Designing a minibinder against a Pseudomonas phage tail protein

A leucine on a strand, with phenylalanines, prolines and acidic residues nearby, marked the site on this target, a phage tail protein from an unclassified Pseudomonas.

Target sequence, possibly a single domain: MSIKLSPFRGDQPAPSVSTNGFALTINGEVFDFSPLQAGQALPATAVNSEWFTDEIIRAGDTLFVTLRLPYGLNPSDAVAFPEPILVTKAGTVKLPLDAGPDLAELPWPVDGEEAP

Starting binder, 94 residues: QSLIELIRELIRKVEKSDDPEREESIESLKIILESAEKMGEEEASDSRFYSQLSATYSLLNDPKSEIPLNLPKYFSKLAKYVRRKAERKLKANQ

The predicted pose of the binder on its target:
């Protein structure tokens, strides 16, 4: 299975994702694409889930999906420019961490927030 | 399996389903069927269009499938696409 990630700005947590064969479990909800045949493509709009975007494509024995990945104010490069995740074994999928360099920790005071 | 026959099988599958919105899906599928008939099966059978319909049929035909689907939304969007394609083909054949 190849999982592409599509970053979006959101305050929701990253989803919990696991795989088994042609199935994904996202936040406890199972999406079993094993009925898809080689060469078929299912548009994400046909799936009743906000986590899927673009097409779900079966090419040979490989499933290609794209999942939305929420990011905060200071995403890491891995979250902002995610590489596809190649999954060859069943189990939990490790998603990129949102914790990049934290610019909010810089010491510079911001005008307007300082009371006398 | 021909595209027209596939679309008719999709209508039958949706009619027998428990989807409370199945009538909206059937209306959209009938528009898709009409548009495909107007273009002729050869011109209507672009590989992506057939692939999407056959994928949907595969999911509906599998009794073990538990994928939550939004068929009314999907078929409505697909019907708009196919109708535009049919109109373009009719103009090109003037």

That leucine, target L42, lay against helix 3 of the binder, whose next loop and helix 4 completed the interface. All structures and binding outcomes here were estimated by computation, and none was measured. Each variant was made from the best design so far, called the baseline, and compared with it. Swaps always refer to binder residues.

1. S54A removed a helix 3 hydroxyl that hydrogen-bonded to target Q40. With this swap, predicted binding stayed about level, and the baseline was kept. Alanine retained the backbone hydrogen bond to Q40, suggesting that the side-chain bond added little.

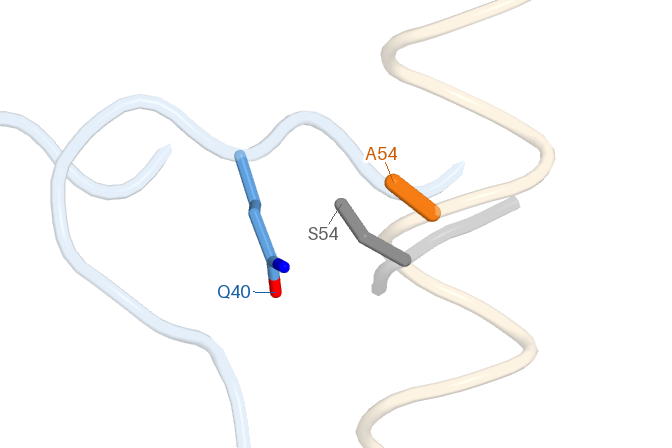
S54A beside target Q40, with the old side chain in gray, the new one in orange and the target in blue. Only one of the repeated predictions is pictured each time, with dashes for its possible hydrogen bonds; the discussion ignores those that don't recur across predictions.

2. L59Y and D62E enlarged a helix 3 leucine touching target P35 and L42 and a loop aspartate touching P35. Together they gave a lower predicted affinity. The variant could not be placed reliably on the target, and neither swap could be blamed alone.

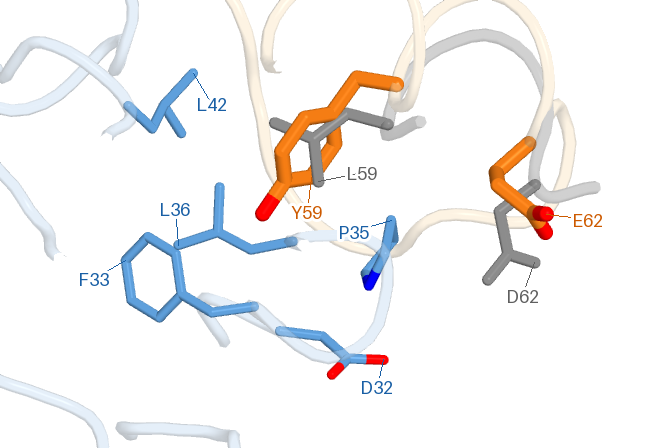
L59Y and D62E near target F33, P35, L36 and L42.

3. I67Y replaced a loop isoleucine that rested on target F31, D32 and F33. Following the swap, the target was expected to be bound less well than by the baseline. No dependable binding geometry emerged; tyrosine may have been too bulky for this spot.

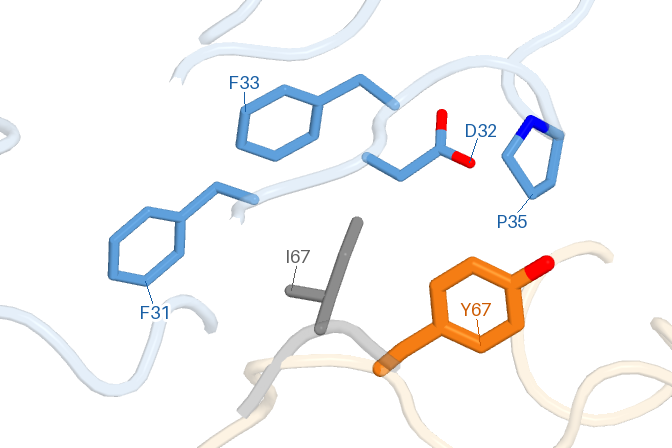
I67Y near target F31, D32, F33 and P35.

4. L59N put an amide in place of the leucine lying against target P35 and L42. It appeared detrimental to predicted binding. The binder's placement became uncertain, plausibly because a small polar group suited those nonpolar neighbours poorly.

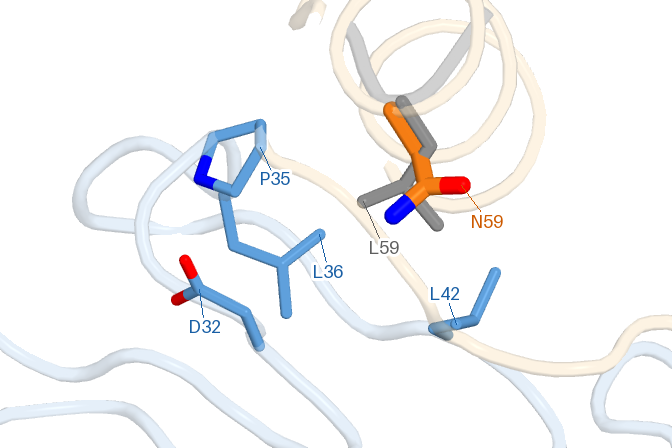
L59N, overlaid on the earlier design's pose, near target P35, L36 and L42.

5. L59F changed the same leucine, while P68K replaced a loop proline that touched target F31 and shared a backbone hydrogen bond with target N48. Predicted binding went up, and both swaps entered the baseline. Binder F59 reached target F33 and L36 as well as P35 and L42, whereas K68 only grazed target N48 and binder I67 lost target D32. The ring's wider hydrophobic coverage was a plausible cause, though the swaps were not separated.

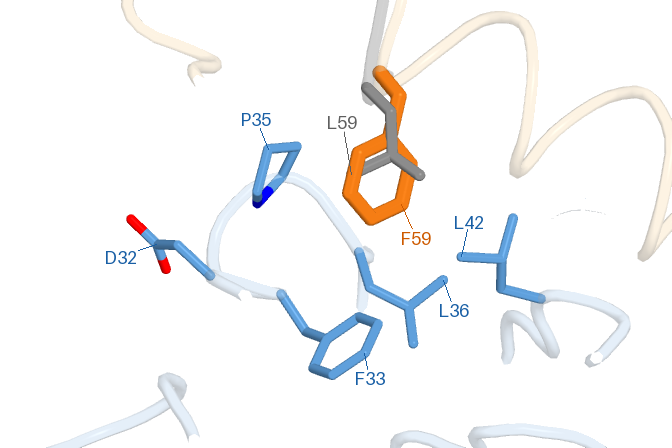
L59F among target F33, P35, L36 and L42.

6. I67Y was made again, with the isoleucine now touching target F31 and F33. Introduced into this baseline, it gave a weaker computed affinity. Again the complex had no trustworthy arrangement, consistent with a poor fit for tyrosine in either background.

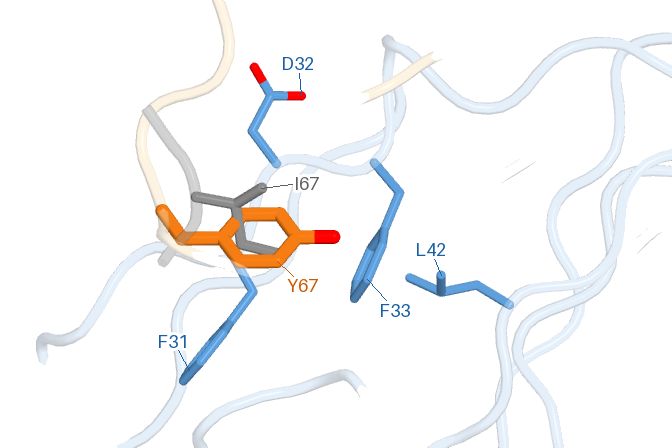
I67Y near target F31, D32, F33 and L42.

7. K73R exchanged a helix 4 lysine that only brushed target T45. Afterwards, the target was predicted to be bound better, and the swap was carried forward. Arginine lay against target T45, hydrogen-bonded to the backbone of T45 and V47, and formed a salt bridge with target E50. Since the charge was unchanged, the gain probably came from the guanidinium group's reach and multiple hydrogen-bond donors.

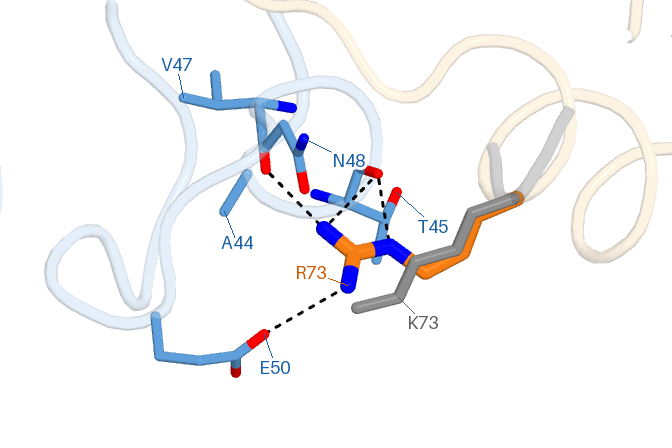
K73R beside target T45, V47 and E50.

8. F59L removed the ring covering target F33, P35, L36 and L42, and L69V shortened a loop residue in marginal contact with target L42, A46 and N48. The pair appeared strongly detrimental to modelled binding. No reliable placement remained. Leucine at 59 had supported an interface in the starting design, so the valine, or the earlier loss of binder P68, may have contributed.

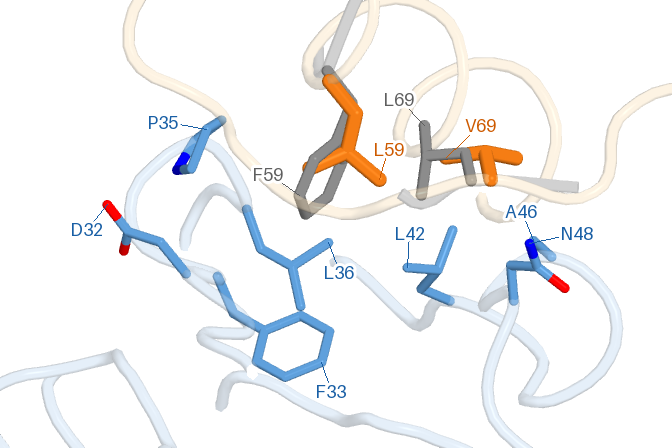
F59L and L69V near target F33, P35, L36, L42, A46 and N48.

9. D62G deleted the loop side chain that leaned on target P35. With this swap, predicted binding went down. Glycine made no lasting target contact, and its flexibility may also have loosened the loop.

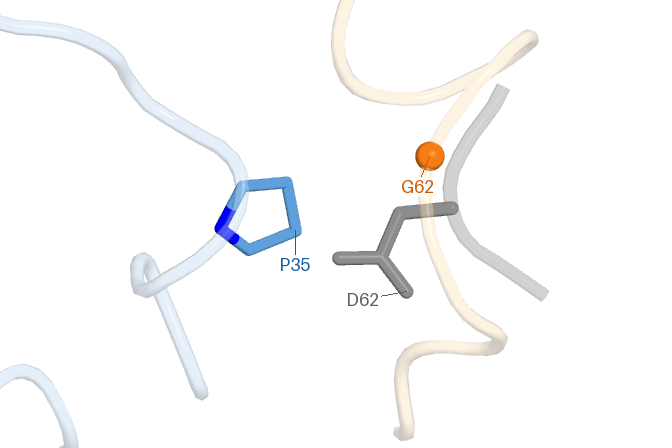
D62G beside target P35.

10. R48F replaced a helix 3 arginine paired with target E55, and R73Q replaced the one holding target T45, V47 and E50. Together they gave a much lower predicted affinity. F48 rested against target E55, and Q73 kept only its bond to the target's T45 backbone. Losing both salt bridges probably outweighed new contacts elsewhere, including a bridge from binder K68 to target E29.

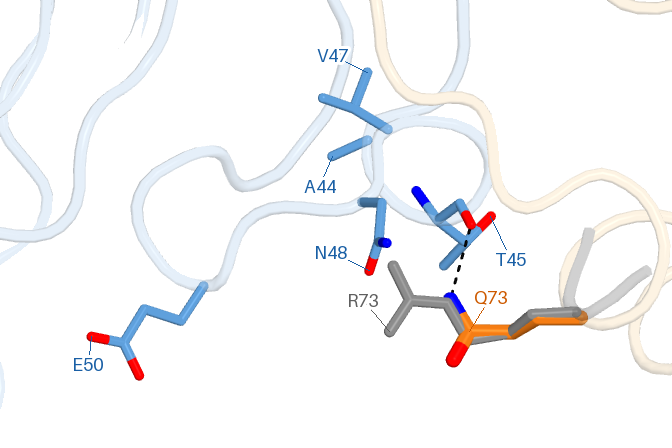
R73Q beside target T45, V47 and E50.

11. N70M altered a loop asparagine that touched target N48 and bonded backbone to backbone with target A46. Following the swap, the target was expected to be bound more weakly. Methionine preserved both contacts, but binder R73 lost its salt bridge to target E50, so the cost may have been indirect.

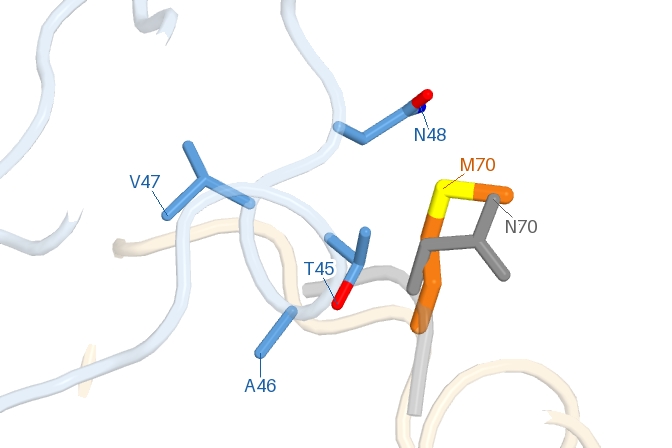
N70M near target A46 and N48.

12. Q52F and A55I added bulk to helix 3, where the glutamine touched target P43 and hydrogen-bonded to target E55, and the alanine sat against target Q40 and L42. The combination appeared highly damaging to predicted binding. The binder had no well-defined position, perhaps because of crowding at 55, a lost hydrogen bond at 52, or both.

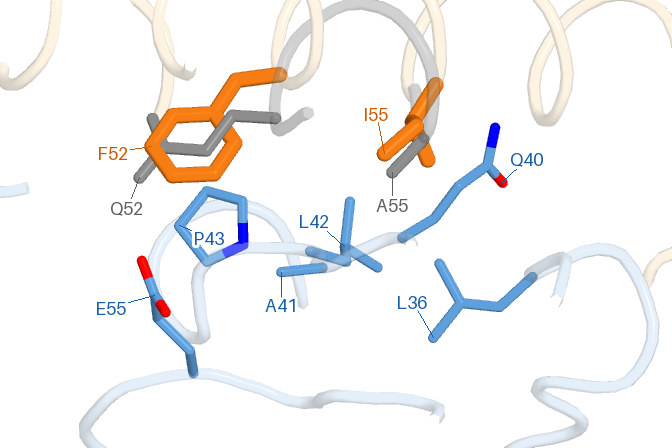
A55I and Q52F near target Q40, L42, P43 and E55.

13. T56I replaced a helix 3 threonine that scarcely reached target L42, and I67L reshaped the side chain on target F31 and F33. Computed binding rose, and this variant became the baseline. I56 met target A46 and L67 kept both phenylalanine contacts, although binder K77 left target T45. Better nonpolar packing was a likely reason, but neither swap was tested alone.

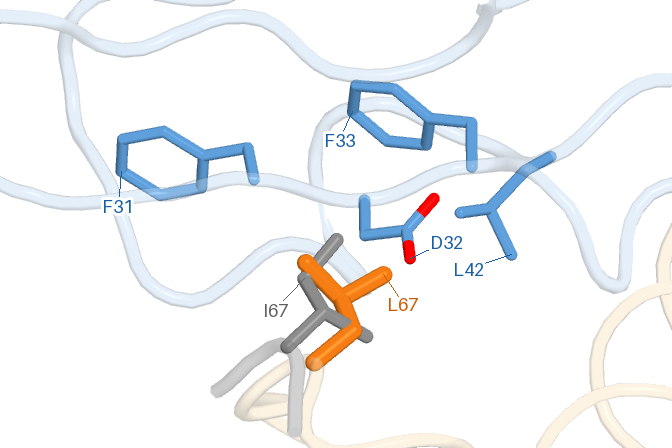
I67L near target F31 and F33.

14. Q52M removed the amide from the residue contacting target P43 and E55. Introduced into the binder, it reduced the predicted affinity. Methionine still touched the proline but could not hydrogen-bond to the glutamate, suggesting that this polar link mattered.

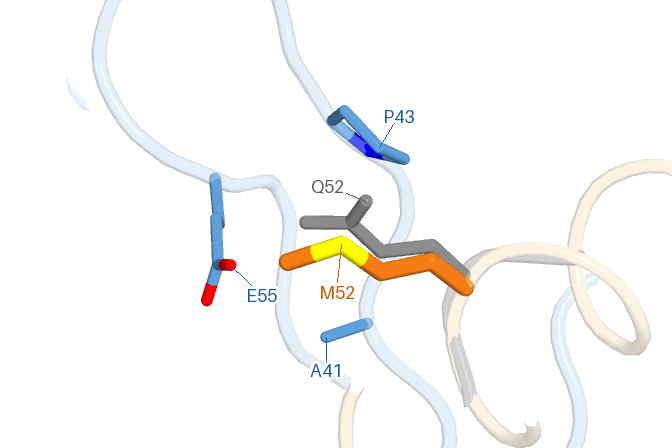
Q52M beside target A41, P43 and E55.

15. R48V shortened an arginine that in this baseline only skimmed target E55, and I56A trimmed the isoleucine on target A46. Following these swaps, the target was predicted to be bound far less well. A56 made no stable contact, binder A55 lost target L42, and the binder's S54 side chain lost target Q40. The loop gained contacts, but helix 3 probably sat less snugly.

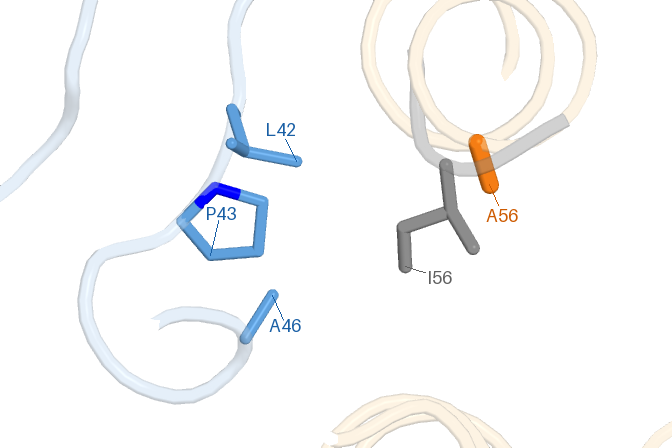
I56A near target L42, P43 and A46.

16. A55T enlarged the alanine against target Q40 and L42, while N70M again changed the asparagine at target A46 and N48. The pair appeared very harmful to computed binding. Both positions kept their contacts, and T55 added a hydrogen bond to the target's A41 backbone. However, binder S51 lost its own bond to that backbone, and binder S54 lost its bonds to target Q40. The branched threonine may have displaced its neighbours, adding to a cost already seen with N70M.

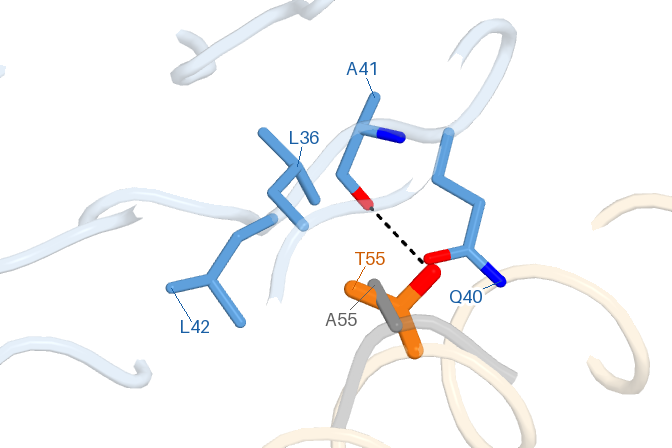
A55T near target Q40, A41 and L42.

17. Q52H placed an imidazole where glutamine met target P43 and E55. With this swap, predicted binding went up, giving a new baseline. Histidine kept both interactions and also touched target A41, although the binder's S54 side chain released target Q40. A ring able to pack and donate a hydrogen bond probably offered what methionine and phenylalanine could not.

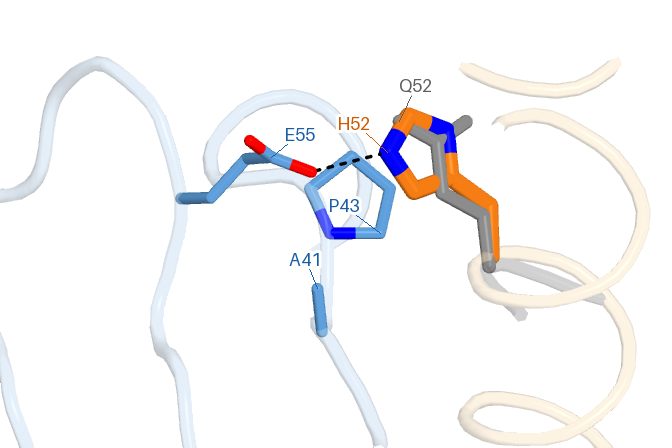
Q52H beside target A41, P43 and E55.

18. E15K in helix 1 and V82M in helix 4 changed residues with no persistent target contact. They left the predicted affinity about the same, and the baseline stood. Neither new side chain engaged the target, which probably explained the indifference.

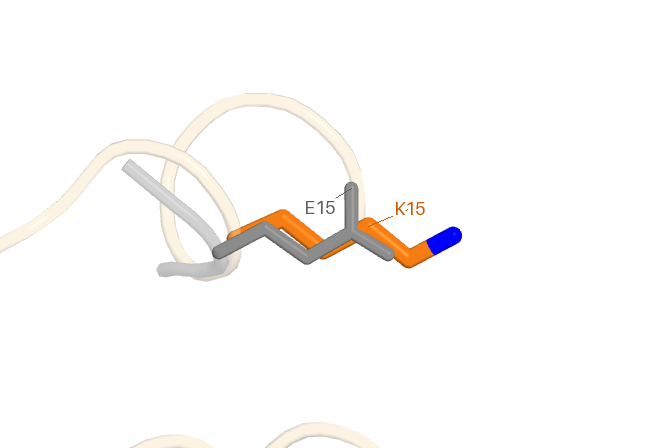
E15K, with no target residue close enough to be drawn.

The best design was variant 17, which carried Q52H, T56I, L59F, I67L, P68K and K73R. It was predicted to bind far better than the starting binder, through a confidently modelled interface.

Final sequence: QSLIELIRELIRKVEKSDDPEREESIESLKIILESAEKMGEEEASDSRFYSHLSAIYSFLNDPKSELKLNLPRYFSKLAKYVRRKAERKLKANQ

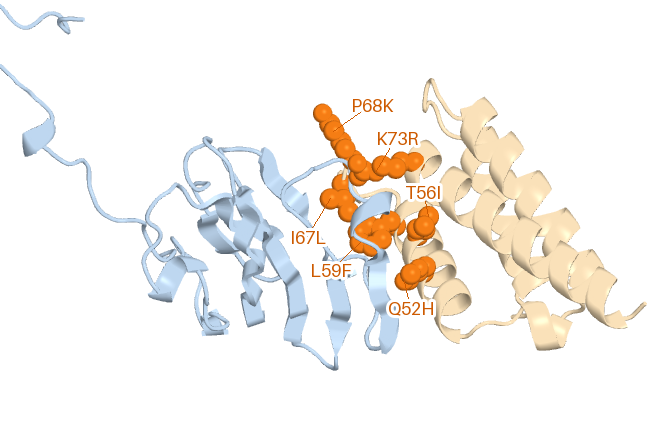
The final complex, with the target in pale blue, the binder in pale orange and side chains that differ from the start as orange spheres.

The predictions favored a hydrophobic centre on the binder: phenylalanine at 59 over target F33, P35, L36 and L42, a small alanine at 55, isoleucine at 56 against target A46, and an aliphatic residue at 67 against target F31 and F33. The support for F59, A55, I56 and L67 came from paired swaps, so their individual shares remained uncertain. Binder Y74, never varied, covered target P43, T45 and A46.

Around that centre, the predictions favored side chains that both packed and bonded, namely histidine at 52 for target E55 and arginine at 73 for target E50 and the nearby backbone. They also favored keeping binder D62 and N70, and possibly R48, while the hydroxyl at 54 seemed dispensable. The swaps to avoid were tyrosine at 67, asparagine at 59, glycine at 62 and methionine at 52 or 70. Paired swaps also cautioned against tyrosine at 59, larger residues at 55 and alanine at 56.